Biochemist: The target is the glutamine amidotransferase domain of Synechococcus GMP synthase: MLIILDFGSQYSELIARRIRETQVYSEVLSYRTTADQIRQLSPKGIILSGGPNSVYDDYAPVCDPEIWNLGIPVLGVCYGMQLMVQQLGGQVDRAERGEYGKAALVIDDPTDLLTNVEPGSTMWMSHGDSVKTMPEGFELLAHTDNTPCAAIADHQRKFYGVQFHPEVVHSVHGMALIRNFVYHICDCEPT

The starting nanobody is: EVQLVESGGGVVQPGGSLRLSCAASGSISNALMLAWYRQAPGKQRELVALIADNGYTKSADSVKGRFTISRVNAKDTVYLQMNSLRPEDTALYYCYMFTIASAEAYEYWGQGTLVTVSS

Predicted starting complex, target first:
């Protein structure tokens, strides 16, 4: 099973739907769900949804920082990527240029998460903040003209972040990325 | 299905102003993005201005400081205030809405309203 932590994004329902299309069981849970509660569920992966907040605001929703120590693969989407970056020692700032709508993805590492995602694929963007500094252990997977860190990974811990929304049909090959995370990174099997 | 109907286009002198309106047949309150695009003859459609669901607005560099997007949710209407118009602003202007409903994403386009800036 996969767990989706909800940070208040209108995209969260669509994430859950895309995971259901992989024929893998998932549950949408509050971002307040503790690492101990997650451990008891024994999920094969965790997805952090997008959200309308900025991670540097005092009242921004945050996840239990002990989730990073569970040994479970994590995919952060939009706000979820930015929260991952901030909690692991990177930096997120207001982007000089936000990116909204369709943007062409330049692939820097075509393996793992981005297997079968063609260079130049259009991705749906919806963000005013951007990752400025990746945490230690992270590598760049992809960028756009306006978003230097569009996809990042810590391959050792299996932590992945994407600034775009693979769950929307307007993100070309978004389902390939989702299947890579679910089947190959999380080692889930369809039922 | 949501319909978008633009109005307010016309012929105007350089330096003039126009206000475009886009009436939606459904609620715009939950739209993730509302925008104006334009297409000049022989050119690709380009983004002019957008307003995101969190209230963030952005304008293309070519119109920054001259054009302002706004929305009035109670009227289900999006506006584009165009000031200091130039001949290069001549184009067909399209209203655009992106939304998620029933766990699916939708794009809606208007038919466009023509703006001509000529001396």
């Amino acid at each position: 099973m996969l767990i989706i932590l909800d940070f208040g994004s209108q995209y969260s329902e669509l994430i859950a739907r895309r995971i259901r299309e992989t024929q893998v069981y998932s549950e949408v849970l509050s971002y307040r769900t503790t690492a101990d509660q997650i451990r008891q569920l024994s999920p094969k992966g965790i997805i952090l949804s997008g959200g309308p907040n900025s991670v540097y605001d005092d009242y921004a929703p945050v996840c239990d920082p002990e989730i990073w120590n569970l040994g479970i693969p994590v995919l952060g989407v939009c706000y979820g990527m930015q929260l991952m970056v901030q909690q692991l020692g990177g930096q997120v700032d207001r982007a000089e240029r936000g990116e909204y709508g369709k943007a062409a993805l330049v692939i820097d590492d075509p393996t793992d998460l981005l297997t079968n995602v063609e260079p130049g694929s259009t991705m749906w963007m919806s963000h005013g903040d951007s990752v400025k500094t990746m945490p230690e252990g992270f590598e760049l997977l992809a960028h756009t003209d306006n978003t230097p860190c569009a996809a990042i990974a810590d391959h050792q811990r299996k932590f992945y972040g994407v600034q775009f929304h693979p769950e929307v049909v307007h993100s070309v090959h978004g389902m390939a990325l989702i299947r890579n995370f679910v089947y190959h990174i999380c080692d889930c099997e369809p039922t | 299905e949501v319909q978008l109907v633009e109005s307010g286009g016309g012929v105007v002198q350089p330096g003039g102003s126009l206000r475009l309106s886009c009436a939606a047949s459904g609620s715009i309150s939950n739209a993730l993005m509302l925008a104006w695009y334009r297409q000049a003859p022989g050119k690709q459609r380009e983004l002019v201005a957008l307003i995101a669901d969190n209230g963030y607005t952005k304008s293309a560099d070519s119109v920054k400081g001259r054009f302002t997007i706004s929305r009035v949710n109670a009227k289900d209407t999006v506006y584009l205030q165009m000031n200091s118009l130039r001949p290069e602003d001549t184009a067909l202007y399209y209203c655009y809405m992106f939304t998620i409903a029933s766990a699916e994403a939708y794009e809606y386009w208007g038919q466009g309203t023509l703006v001509t800036v000529s001396s």

Where does it sit?

Structural biologist: Across the target's helical Gln10, Tyr11, Leu14, Arg17 and Arg18, strand residue Trp124, and loops carrying Tyr100, Val168 and His170. Numbering is sequential along each chain, without an antibody scheme. All structures and binding effects here are predicted, not measured.

Biochemist: What happens with the nanobody's Ala52 to Leu, Tyr56 to Asp and Phe98 to Leu?

Structural biologist: Ala52 and Tyr56, in CDR2, rest on the target's Tyr100, and Phe98, in CDR3, on its Tyr11, Trp124 and His170. The mutant is expected to be a much weaker binder. It has no reliable pose, and with two patches altered, the blame can't be assigned.

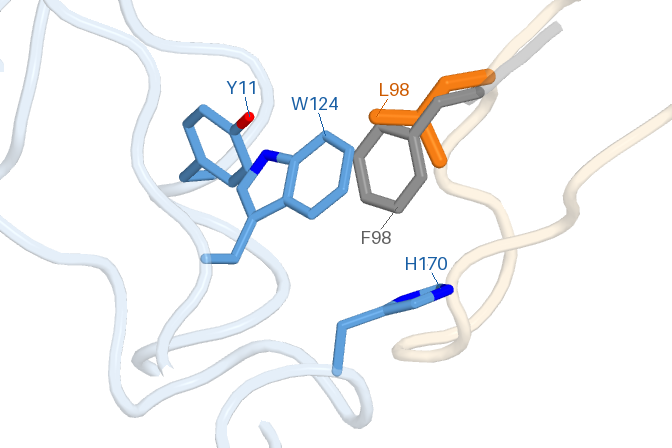
Phe98 to Leu near the target's Tyr11, Trp124 and His170, with the old side chain gray, the new orange and target residues blue. Throughout, dashed lines are the polar contacts of just the one model drawn; a bond that most other predictions lack is treated as absent in the text.

Biochemist: And Phe98 to Thr alone?

Structural biologist: That replaces the ring lying against those same aromatic residues. The predicted effect is strongly negative, with no dependable placement. Small, polar threonine probably can't cover that broad surface.

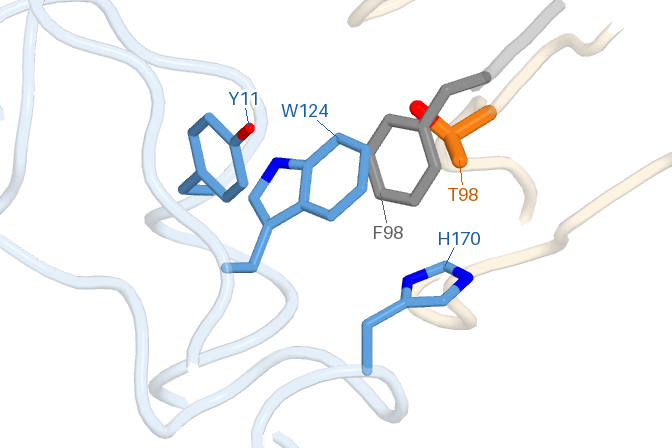
Phe98 to Thr beside the target's Tyr11, Trp124 and His170.

Biochemist: What about Asp53 to Gly, Tyr96 to Phe and Phe98 to Ile?

Structural biologist: Asp53 grazes the target's Gln10, while Tyr96 and Phe98 both lean on its Trp124. This mutant underperforms badly in silico, and its pose is uncertain. Losing the ring at 98 could be enough, though the other mutations may contribute.

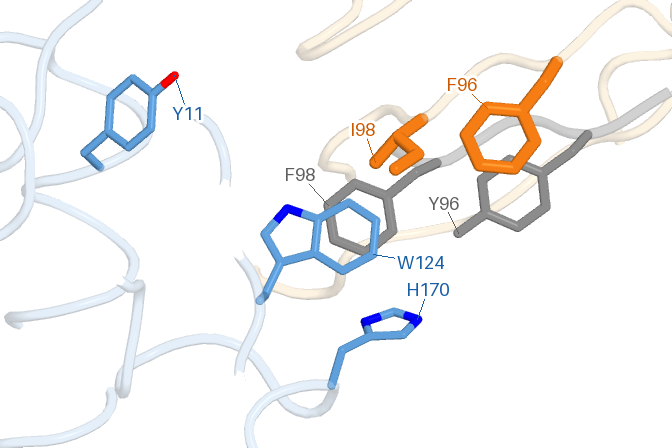
Phe98 to Ile and Tyr96 to Phe, with the target's Tyr11, Trp124 and His170.

Biochemist: Tyr56 to Arg?

Structural biologist: The nanobody's tyrosine packs against the target's Tyr100. The predicted effect is positive, making this the running best. Arg56 lies near the target's Arg94, a like charge, which hardly explains the gain. Small shifts elsewhere may help: Phe98 reaches the target's Val168, Ile100 its Gln10, and Lys58 trades a hydrogen bond to its Gly98 backbone for packing on its Tyr100.

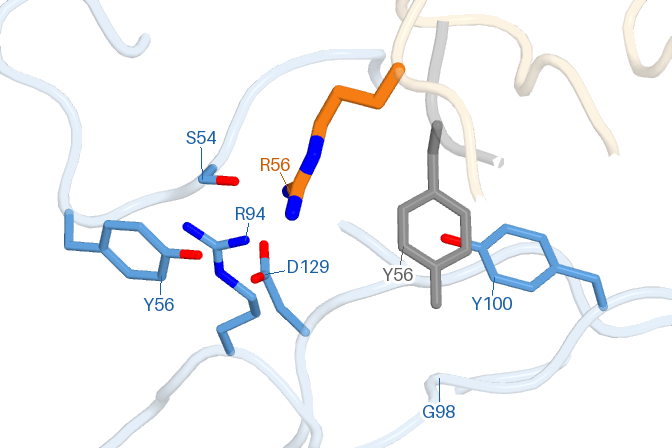
Tyr56 to Arg among target residues including Arg94, Tyr100 and Asp129.

Biochemist: On that background, Asn30 to Ser, Leu32 to Ser, Asn54 to Ser and Phe98 to Tyr?

Structural biologist: In CDR1, Asn30's backbone hydrogen-bonds to the target's Gln10, and Leu32 covers its Gln10 and Tyr11. Asn54 meets its Pro52, and Phe98 its Trp124, Val168 and His170. The mutant is expected to be a far weaker binder, lacking a credible pose. Tyrosine keeps a ring, so its added hydroxyl or the lost leucine packing could be responsible, among other possibilities.

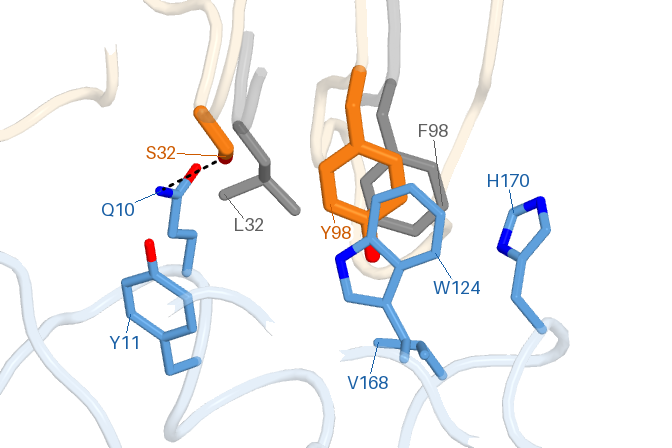
Phe98 to Tyr and Leu32 to Ser, with the target's Gln10, Tyr11, Trp124 and His170.

Biochemist: Phe98 to Val, Ser102 to Asp and Ala103 to Val?

Structural biologist: Phe98 sits as before, Ser102's backbone bonds to the target's Arg17, and Ala103 brushes its Leu14 and Arg17. The predicted effect is heavily negative, leaving the placement unresolved. Valine may be too small at 98, but it isn't isolated.

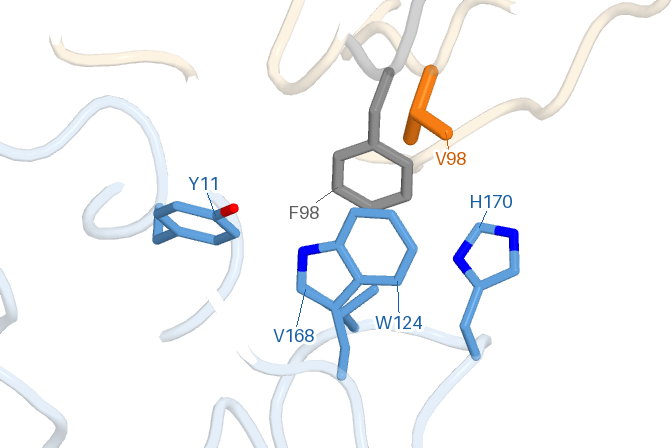
Phe98 to Val near the target's Trp124, Val168 and His170.

Biochemist: Asn30 to Trp, Leu50 to Lys, Ala52 to Asp and Phe98 to Leu?

Structural biologist: Asn30 and Phe98 have the contacts just described, while Leu50 and Ala52 lie against the target's Tyr100. The mutant falls far short of the running best in silico, with no trustworthy pose. Putting charges into a nonpolar contact is plausibly costly, as is removing the ring at 98.

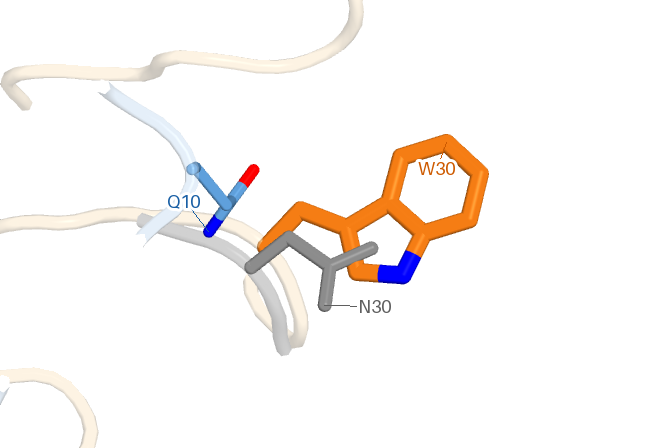
Asn30 to Trp by the target's Gln10, with the mutant overlaid on the earlier design's pose.

Biochemist: Asp53 to Pro, Phe98 to Thr and Ala105 to Ser?

Structural biologist: Asp53 now skims the target's Tyr11, Pro52 and Ser126, and Ala105 shares its Val168 with Phe98. A much weaker binder is expected, again without a settled pose. Thr98 was damaging alone and may account for this.

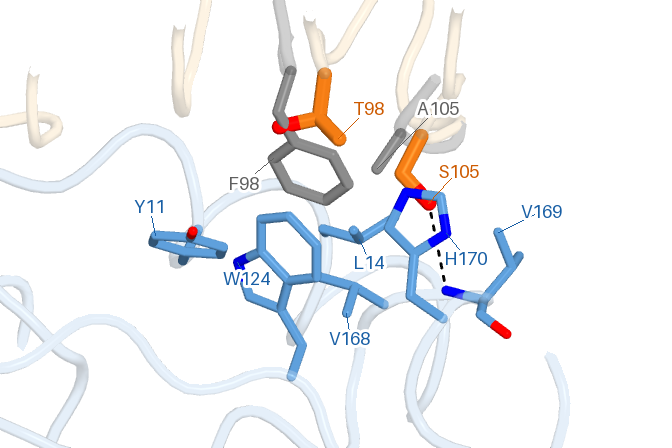
Phe98 to Thr and Ala105 to Ser near the target's Trp124, Val168 and His170.

Biochemist: Asn30 to Ser, Phe98 to Trp and Ser102 to Arg?

Structural biologist: Asn30 and Ser102 hold the target's Gln10 and Arg17 through their backbones, and Phe98 lies on its Trp124, Val168 and His170. This mutant greatly outperforms the running best in silico and replaces it.

Ser30 keeps the backbone bond, while Arg102 only grazes Arg17. Trp98 packs against Trp124 and His170 and hydrogen-bonds to the histidine. Asp53 and Thr99 gain hydrogen bonds to the target's Tyr11 and Gln10, although Met33 and Tyr96 loosen from Trp124, and Glu107 loses a salt bridge to the target's Lys102. Tryptophan's broad ring and NH donor offer a likely explanation, but the mutations can't be credited separately.

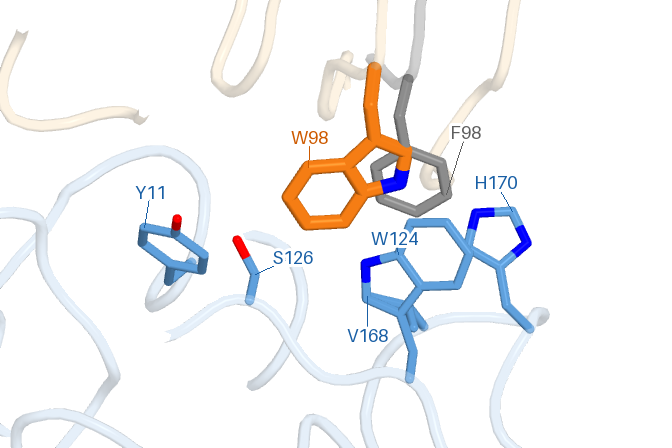
Phe98 to Trp among the target's Trp124, Ser126 and His170.

Biochemist: From there, Ile100 to Phe?

Structural biologist: The nanobody's Ile100 nestles against the target's Gln10, Tyr11 and Leu14, with a backbone bond to Gln10. The predicted effect is sharply negative, and no convincing pose remains. A rigid ring probably doesn't fit where the branched chain does.

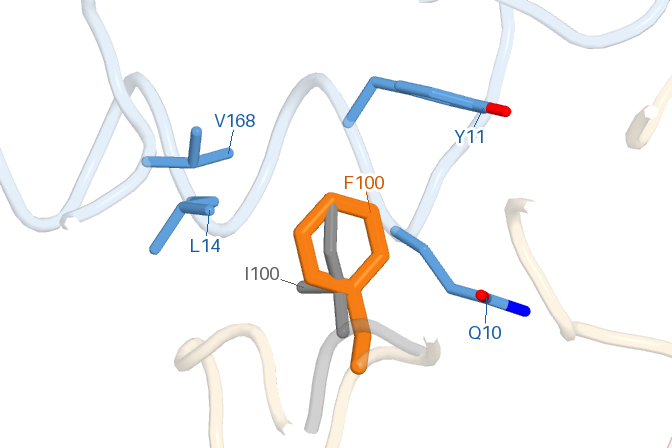
Ile100 to Phe beside the target's Gln10, Tyr11 and Leu14.

Biochemist: Lys58 to Gln?

Structural biologist: Here the lysine bonds to the target's Arg97 backbone and packs on its Tyr100. The predicted effect is neutral, so the running best stays. Gln58 lies against Arg97 and bonds to the target's Gly98 backbone, while Ser59's backbone picks up Arg97. It looks like an even exchange.

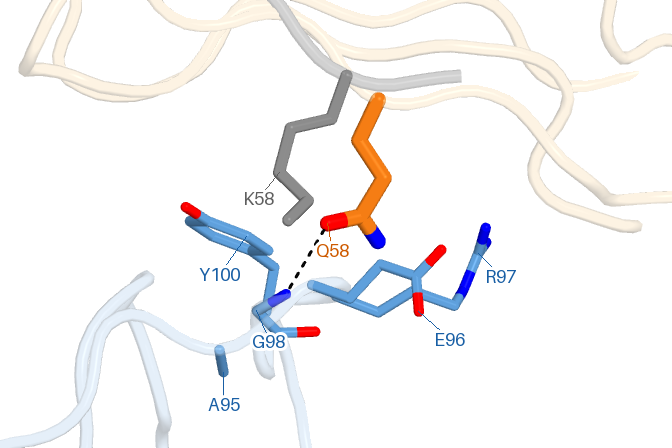
Lys58 to Gln near the target's Arg97, Gly98 and Tyr100.

Biochemist: Leu32 to Ile, Tyr96 to Leu and Arg102 to Met?

Structural biologist: Leu32 covers the target's Gln10 and Tyr11, whereas Tyr96 and Arg102 only skim its Trp124 and Arg17. The mutant underperforms severely in silico and can't be placed reliably. Isoleucine's earlier branch may spoil the fit at 32, though the others could matter too.

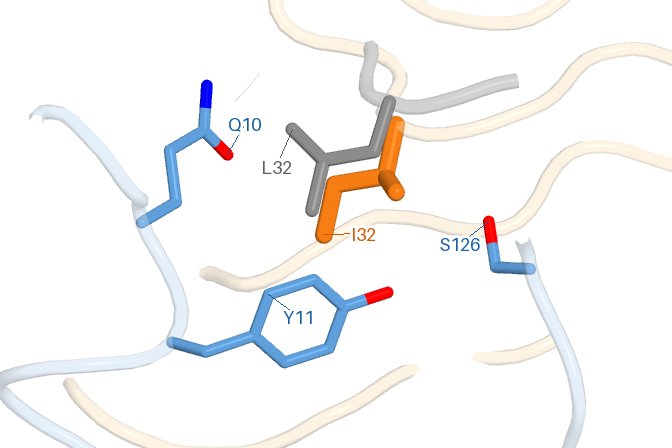
Leu32 to Ile with the target's Gln10, Tyr11 and Ser126.

Biochemist: Asp53 to Glu, Lys58 to Gln, Ala101 to Thr and Ala103 to Asn?

Structural biologist: Asp53 bonds to the target's Tyr11 and touches its Pro52, and Lys58 meets its Arg97 and Tyr100. Ala101 has no consistent partner, and Ala103 rests on the target's Arg17. The mutant is expected to be a stronger binder and becomes the running best.

The longer Glu53 keeps aspartate's contacts and adds packing on Tyr11. Asn103 hydrogen-bonds to Arg17 through both backbone and side chain. Gln58 again bonds to the target's Gly98, and Thr101 brushes its Gln10 and Leu14. Since Gln58 alone was neutral, Glu53 and Asn103 are plausible contributors, though neither is isolated.

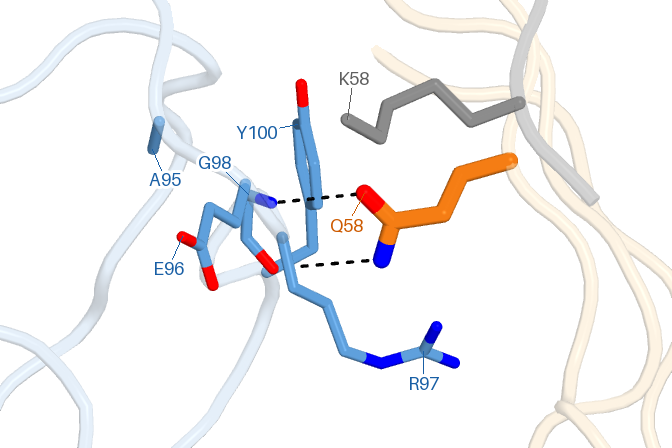
Lys58 to Gln alongside the target's Arg97, Gly98 and Tyr100.

Biochemist: Ala52 to Ser?

Structural biologist: Ala52 sits against the target's Tyr100. The mutant performs about equally in silico and isn't kept. Serine makes the same contact, so a small hydroxyl seems tolerated without adding anything.

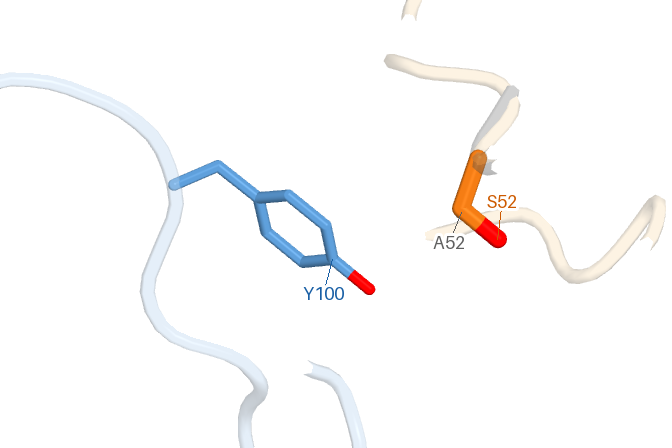
Ala52 to Ser against the target's Tyr100.

Biochemist: Tyr96 to Leu alone?

Structural biologist: The tyrosine makes only glancing contact with the target's Trp124. The predicted effect is negative, so Tyr96 stays. Leucine grazes Trp124 too, but Ser30 loses its bond to the target's Gln10, and Arg56 loses a salt bridge it has by now with the target's Asp129. Glu107 regains the target's Lys102, while Lys64 nears its like-charged Arg97. Tyrosine may support the binding geometry indirectly.

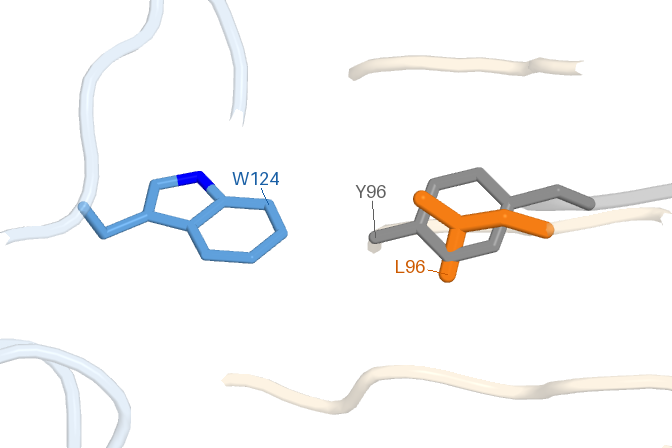
Tyr96 to Leu near the target's Trp124.

Biochemist: Which design comes out best overall?

Structural biologist: The one carrying Ser30, Glu53, Arg56, Gln58, Trp98, Thr101, Arg102 and Asn103: EVQLVESGGGVVQPGGSLRLSCAASGSISSALMLAWYRQAPGKQRELVALIAENGRTQSADSVKGRFTISRVNAKDTVYLQMNSLRPEDTALYYCYMWTITRNEAYEYWGQGTLVTVSS

It has a confidently modelled interface and is expected to be a much stronger binder than the start.

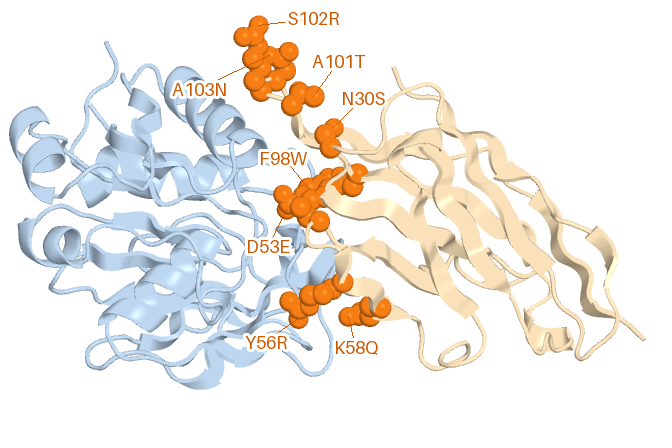
The final complex, with the target pale blue, the nanobody pale orange and side chains differing from the start as orange spheres.

Biochemist: So what does this target want?

Structural biologist: The predictions favor a large aromatic at nanobody position 98 against the target's Trp124 and His170, with tryptophan in the best design. They favor keeping aliphatic Leu32 and Ile100 against its Gln10 and Tyr11, and Met33, Leu50 and a small residue at 52 around its Tyr100.

Polar groups complete the modelled interface: Glu53 meets the target's Tyr11, Arg56 its Asp129, Gln58 its Gly98 backbone, Asp61 its Arg97, Asn103 its Arg17 and Glu104 its Arg18.

The predictions argue against threonine at nanobody position 98, phenylalanine at 100 and leucine at 96. Aliphatic residues or tyrosine at 98, replacements for Leu32, and charges at 50 and 52 also look unfavorable, but appear only alongside other mutations.